# Substitutions in a minibinder for segregation and condensation protein B

The target was bacterial segregation and condensation protein B.

Target sequence: MNIVSQIEALLFVSGRPMAIKRISKIVGASDVETKNAILELSKQLKTNKSGIELLQSNNEVQLVTSPEYTELLKEIVKEELSGELTRPSLEALAIIAYRGPVLKTEIEQIRGINCSLILRNLLLRELIEENTDENTVFPTYSVSSKFLRHLGVSSVREFPEYINLHNSKAIDTMLNELEKSSKPMHGSEELSV

Starting binder: SRKERYEEALEALLRSPDADKQPGKVFFFALGLAMEDKEAARRVLRRHREVEVARRVREILFG

Computed backbone of the complex, before any changes:
Amino acid sequence: MNIVSQIEALLFVSGRPMAIKRISKIVGASDVETKNAILELSKQLKTNKSGIELLQSNNEVQLVTSPEYTELLKEIVKEELSGELTRPSLEALAIIAYRGPVLKTEIEQIRGINCSLILRNLLLRELIEENTDENTVFPTYSVSSKFLRHLGVSSVREFPEYINLHNSKAIDTMLNELEKSSKPMHGSEELSV
Amino acid sequence: SRKERYEEALEALLRSPDADKQPGKVFFFALGLAMEDKEAARRVLRRHREVEVARRVREILFG
Repeated sequence: MNIVSQIEALLFVSGRPMAIKRISKIVGASDVETKNAILELSKQLKTNKSGIELLQSNNEVQLVTSPEYTELLKEIVKEELSGELTRPSLEALAIIAYRGPVLKTEIEQIRGINCSLILRNLLLRELIEENTDENTVFPTYSVSSKFLRHLGVSSVREFPEYINLHNSKAIDTMLNELEKSSKPMHGSEELSV
Repeated sequence: SRKERYEEALEALLRSPDADKQPGKVFFFALGLAMEDKEAARRVLRRHREVEVARRVREILFG
């Protein structure tokens, strides 16, 4: 396997800074080999005049867009932040508020669709935050402290029915009572009696 | 219907003199209403713009 390509794929999927030691562990390479591969990836992106660059800070690295394309990309960023939350985004926010901390895959299980763009939008609006710990491969999501302060609550436990809705059954019921106004769910609860 | 229940609850909460002491409830019912009918949620929150929590929730949901 090409270690440079492996690192590129990891950084693409991560969508955020990733520690070099973490990358080394996943790709099965030494820290030196990993750092050299990161430098090689950076050179390849520049040589190919890619719209993507590597940004390294401290012992972390991430893929970012080239500043050369800032004006081009403003239209997409403006569109994402200028509108109201979409219904799928409101549903994701509800899941995160009541089930958080949750994995992206757990949200996708409930909604039945890919949530990468939704999560990015909620992060950009600072309504949710990403959390990591030493025991997880992928980050979890919960409502941000800025959201809680702006709303005027000290913790998600102040939401009505939090304990009940935090259990998966109640959230699923709330989303199902939206009468499947979106696409039918993946038949995940054919047994819903 | 669930939309009507959420709308009634939100209206009642926002008319209460204790609305600003119940931000979690206001958010819960505003979110539920918005998932059913975003314009209904916006109208209720805008109707009560003098209530501070209504402003905060509107800013979270609608910008």

All structures and effects described here were predicted rather than measured, and real binding may differ.

## 1. E to F at position 39 and R to D at position 56

The model suggested that these substitutions together left affinity far below that of the reference, the best design so far and here the starting binder. Binder E39 had sat near the like-charged target E84, while R56, in helix 4, had packed on target H150 and hydrogen-bonded to its backbone. The variant could not be placed reliably. A short, acidic aspartate may be a poor stand-in for arginine there, but either change could have been responsible.

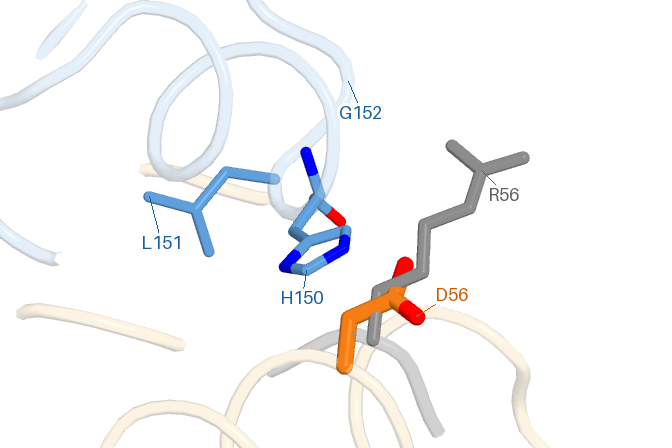
R to D at position 56 beside target H150, L151 and G152, with the old side chain gray, the new one orange and target residues blue. These views use one predicted model apiece and draw its polar contacts as dashes; some don't hold up in repeat predictions, and the text doesn't count them.

## 2. F to H at position 28

With histidine at position 28, predicted binding went up. The phenylalanine, in helix 2, had packed against target Y98, P160 and L165. Histidine gave up L165, kept P160 and made a hydrogen bond to Y98. A ring that can both pack and hydrogen-bond seems well suited to a site next to a tyrosine. This variant became the reference.

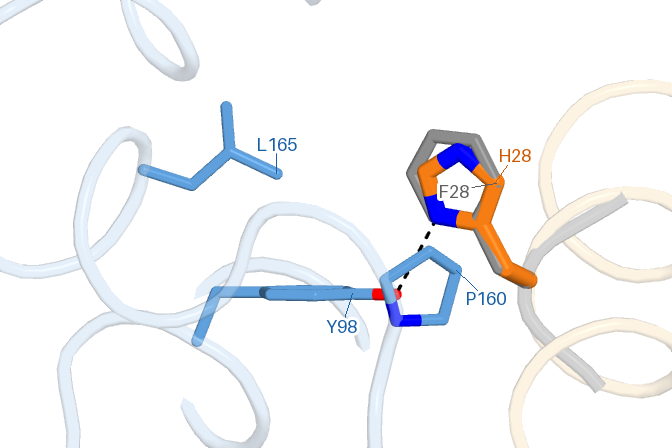
F to H at position 28, with target Y98, P160 and L165.

## 3. F to K at position 62

Given lysine at position 62, the variant was expected to fall short of the reference. The phenylalanine, near the binder's C-terminus, had rested on target E84. Lysine might have paired with that glutamate, but it made a backbone hydrogen bond to target R125 instead, and binder K38 lost its salt bridge to E84. The ring may help keep E84 in place. Phenylalanine stayed.

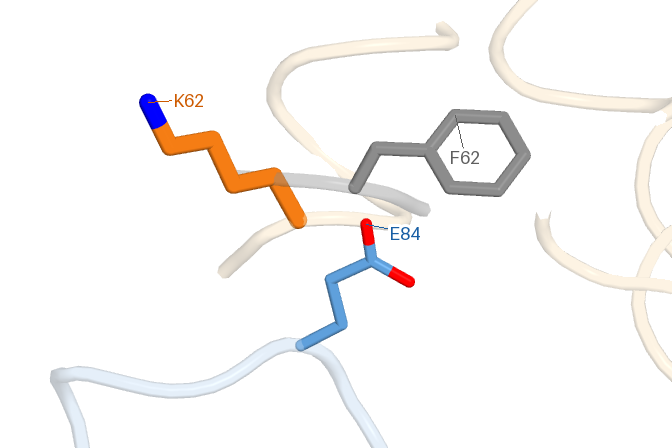
F to K at position 62, with target E84.

## 4. K to Y at position 38

Tyrosine at position 38 was predicted to be affinity-reducing. From helix 3, the lysine had formed a salt bridge with target E84, hydrogen-bonded to the L85 backbone and packed on L90. Tyrosine reached the same partners, but met E84 with packing and a neutral hydrogen bond. The missing charge probably cost more than was gained there or from binder M35 newly touching target M174, and lysine was retained.

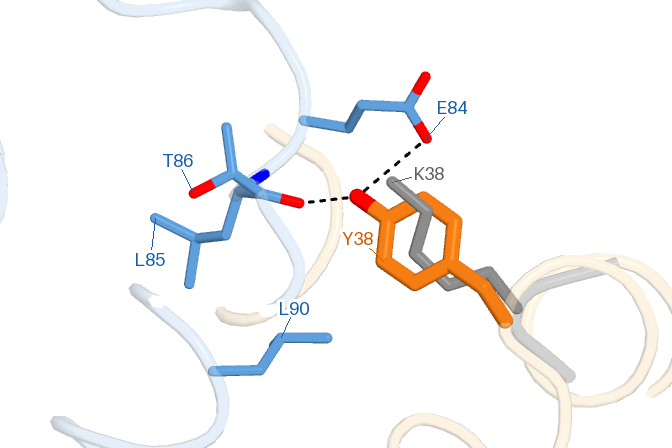
K to Y at position 38, with target E84, L85, T86 and L90.

## 5. R to K at position 2 and M to L at position 35

The model suggested that this pair raised affinity. In helix 1, R2 had hydrogen-bonded to the backbone of target M174, whereas lysine only grazed E177, L178 and E190. In helix 2, leucine kept methionine's backbone hydrogen bond to target R87 and its packing on L90 and E91, trading A94 and L175 for L178. Binder P23 also gained contact with target G152.

A less flexible hydrophobic side chain may suit position 35, though neither substitution was tried alone. Both were carried forward.

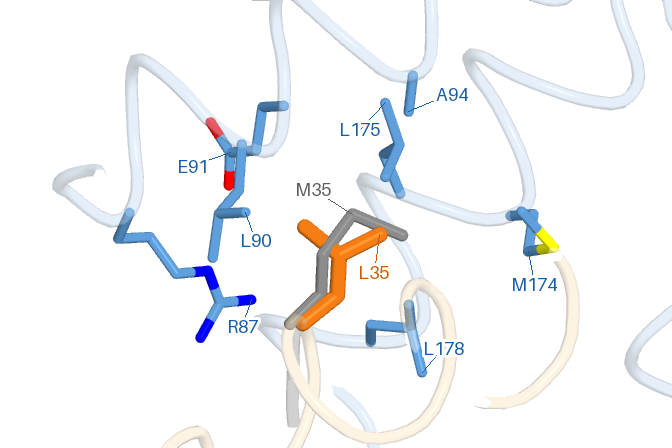
M to L at position 35, with target R87, L90, E91, A94, M174, L175 and L178.

## 6. F to K at position 27 and L to V at position 31

With these two changes in helix 2, computed binding dropped sharply, and no dependable binding mode emerged. F27 had lain against target F147, L151 and F159, and L31 against A94. Lysine would bring a charge into that hydrophobic cluster, while valine has less reach than leucine and favors helices less. Either could explain the loss, and neither was kept.

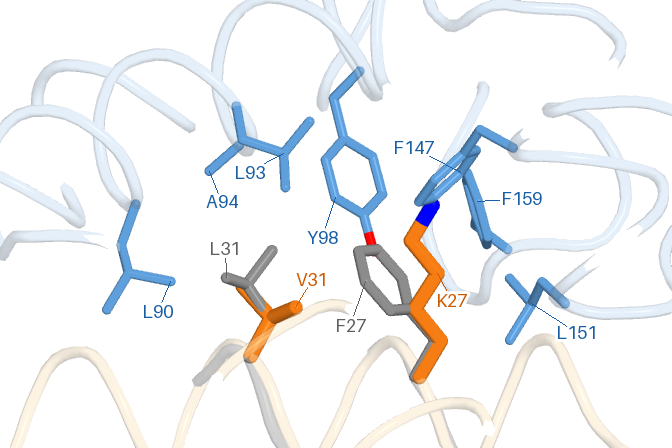
F to K at position 27 and L to V at position 31, superposed on the earlier pose, with target L90, L93, A94, Y98, F147, L151 and F159.

## 7. F to Y at positions 27 and 62

Given tyrosine at both positions, the variant was expected to bind far less well than the reference. Its placement was uncertain, so no new contacts could be assigned. An added hydroxyl at position 27 might lack room or a partner among target F147, L151 and F159, but the change at position 62, against target E84, could also have contributed. Both phenylalanines remained.

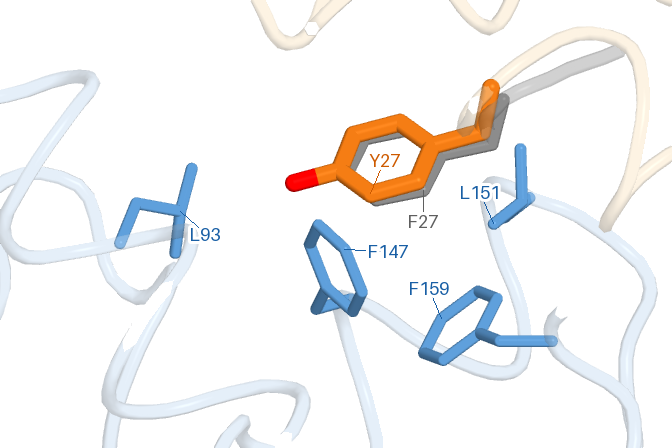
F to Y at position 27, with target L93, F147, L151 and F159.

## 8. G to A at position 24

Alanine at position 24 was modelled as affinity-enhancing. The glycine, early in helix 2, had only brushed target V153, E158, F159 and P160, whereas alanine packed on E158 and F159. Its methyl group plausibly filled a small gap and may also have steadied the helix. This variant took over as the reference.

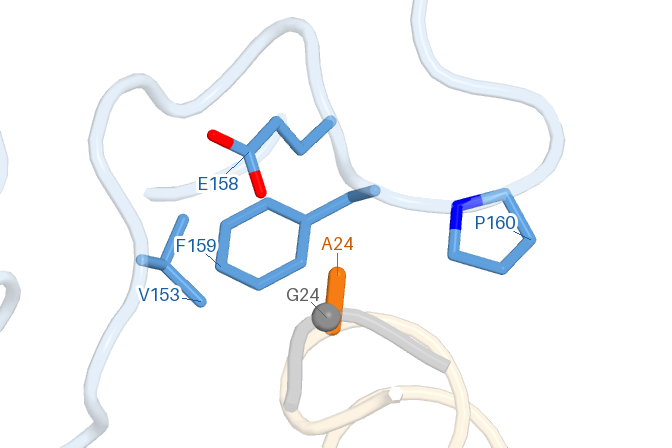
G to A at position 24, with target V153, E158, F159 and P160.

## 9. L to W at position 35

The model suggested that tryptophan at position 35 lowered affinity greatly. It preserved the backbone hydrogen bond to target R87 and the packing on E91 and L178, and reached A94 and L175, but lost L90. Meanwhile binder Y6 and E36 came off target L178, and E36 lost its hydrogen bond to S181. The indole was probably too bulky to let its neighbors sit against that helix. Leucine was kept.

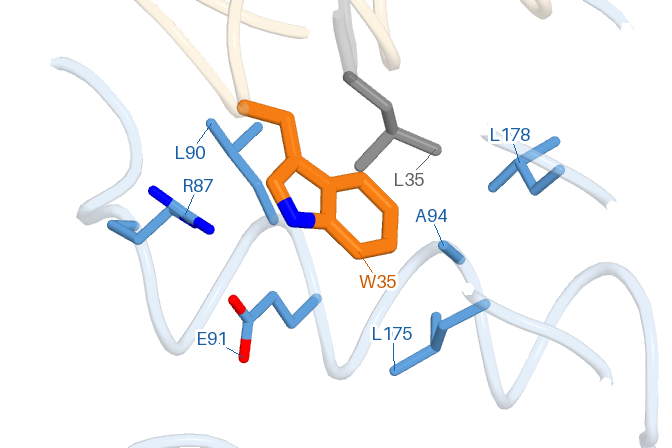
L to W at position 35, with target R87, L90, E91, A94, L175 and L178.

## 10. K to R at position 38 and E to P at position 52

With this pair, predicted binding was essentially flat. Arginine maintained the salt bridge and packing with target E84 and the hydrogen bond to the L85 backbone, though it no longer touched L90. Position 52, in helix 4, made no consistent target contact as either residue. Binder R56 lost a backbone hydrogen bond to target H150, with no evident net cost. The reference was unchanged.

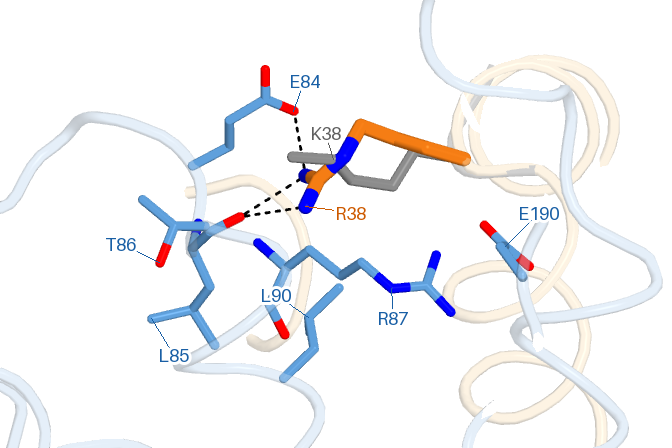
K to R at position 38, with target E84, L85, T86, R87, L90 and E190.

## 11. P to L at position 23

Given leucine at position 23, the variant was expected to fall far short of the reference. The proline had nestled against target L151, G152 and V153, and without it the model found no convincing complex. Proline's compact ring may both fit this stretch and shape the start of helix 2 in a way leucine cannot. Proline stayed.

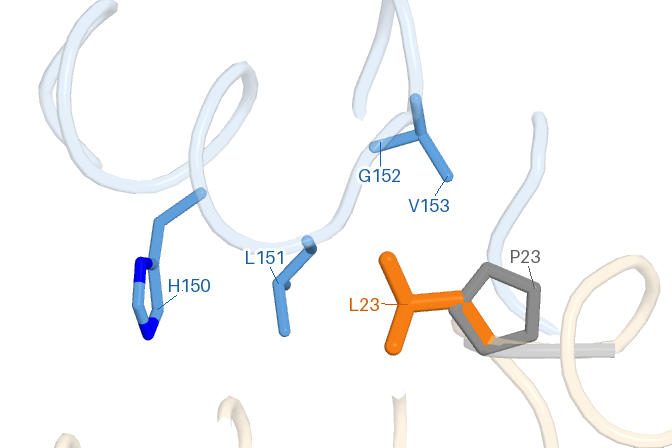
P to L at position 23, with target H150, L151, G152 and V153.

## 12. L to E at position 35

Glutamate at position 35 was predicted to be strongly affinity-reducing. The backbone hydrogen bond to target R87 and the contact with E91 survived, but packing on L90 and L178 did not. The binder shifted, its Y6 and E36 leaving target L178 and its K25 leaving P160. A carboxylate among leucines and beside E91 was probably unfavorable, and the substitution was dropped.

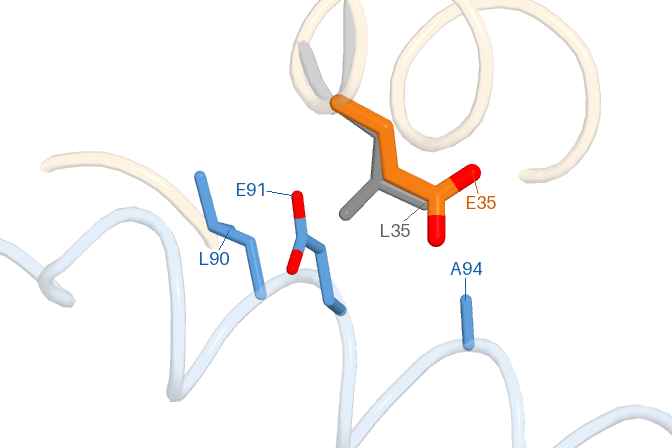
L to E at position 35, with the old binder superposed on the new pose, and target L90, E91 and A94.

## 13. G to S at position 32

The model suggested that serine at position 32 left affinity about where it was. The glycine, in helix 2, had made only glancing contact with target L178, and serine did little more with M174 and L178. Binder K3 also came near the like-charged target K183. There seemed to be room for a small side chain but little to gain, and glycine remained.

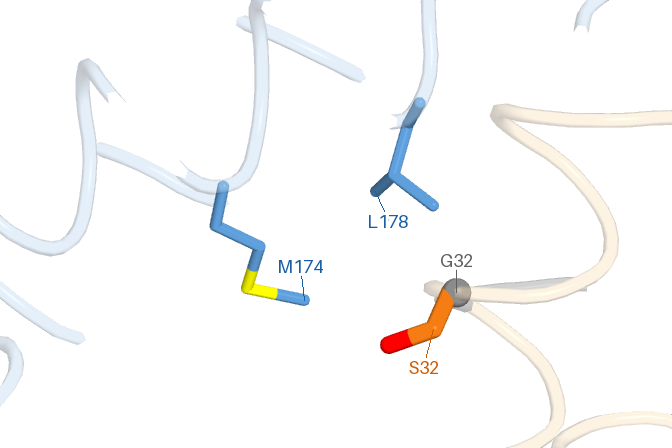
G to S at position 32, with target M174 and L178.

## 14. K to R at position 38

With arginine at position 38 on its own, computed binding was about level with the reference. The salt bridge to target E84 and the hydrogen bond to the L85 backbone persisted, while lysine's packing on E84 and L90 disappeared. Set beside the tyrosine variant, this suggested that positive charge mattered more here than packing. Lysine was left in place.

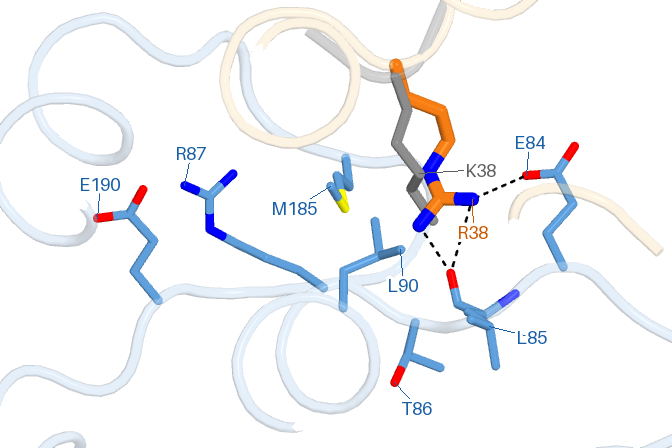
K to R at position 38, with target E84, L85, T86, R87, L90, M185 and E190.

## 15. E to Y at position 36

Given tyrosine at position 36, the variant was expected to roughly equal the reference. Like the glutamate, late in helix 2, it packed on target L178 and S181, but the hydrogen bond to S181 was lost, as was binder Y6's contact with L178. The ring may have compensated, or those interactions may have contributed little. Glutamate was retained.

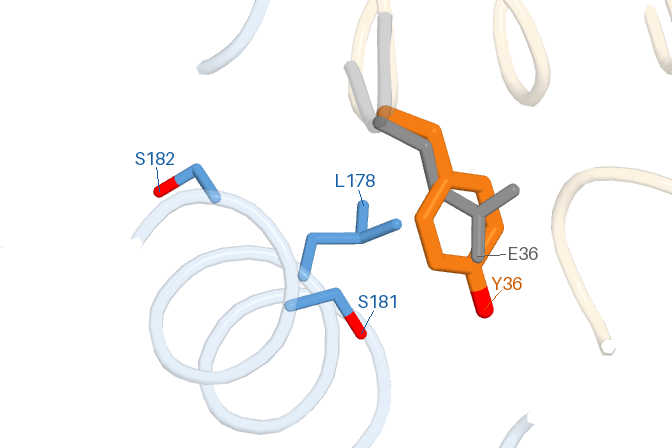
E to Y at position 36, with target L178, S181 and S182.

## 16. A to I at position 24

Isoleucine at position 24 was modelled as severely affinity-reducing. Alanine had fitted against target E158 and F159, whereas this variant had no trustworthy bound arrangement. The space apparently accepted a methyl group but not a larger, β-branched side chain. Alanine stayed.

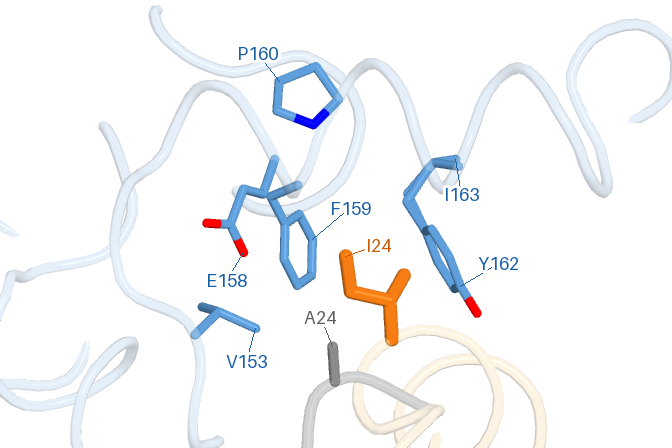
A to I at position 24, with target V153, E158, F159, P160, Y162 and I163.

## The final design and what the target wants

The best design was variant 8, carrying R to K at position 2, G to A at position 24, F to H at position 28 and M to L at position 35. It was predicted to bind far better than the starting binder, with a confidently modelled interface.

Final binder: SKKERYEEALEALLRSPDADKQPAKVFHFALGLALEDKEAARRVLRRHREVEVARRVREILFG

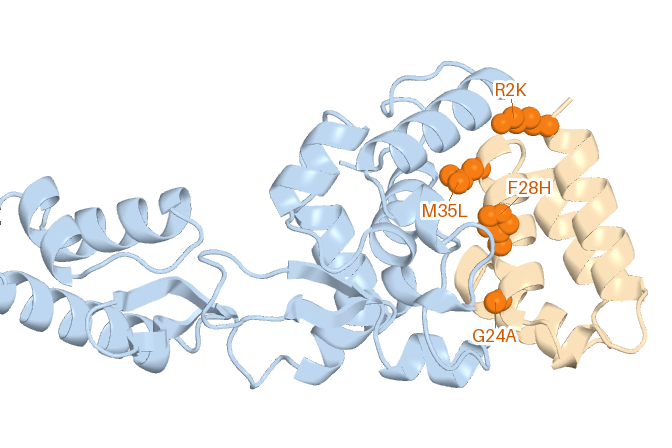
The final complex, with the target pale blue, the binder pale orange and side chains differing from the start as orange spheres.

The predictions favored a closely fitted helix 2 on the binder: proline at 23 against target L151 to V153, alanine at 24 against E158 and F159, and histidine at 28 to hydrogen-bond with Y98. Position 35 suited a medium-sized hydrophobic residue among target L90, E91 and L178. Binder F27 and L31 covered the hydrophobic surface and appeared worth keeping, though they were changed only in pairs.

Around target E84, the predictions favored a positive charge at binder position 38 and phenylalanine over lysine at 62. Binder R42 also paired with E84, K2 ended up paired with target E177, and R56, E59 and I60 gathered around target H150, but none was tested individually.

Positions 32, 36 and 52 tolerated the changes tried. The predictions argued against leucine at 23, a large branched residue at 24, great bulk or negative charge at 35, and loss of the positive charge at 38.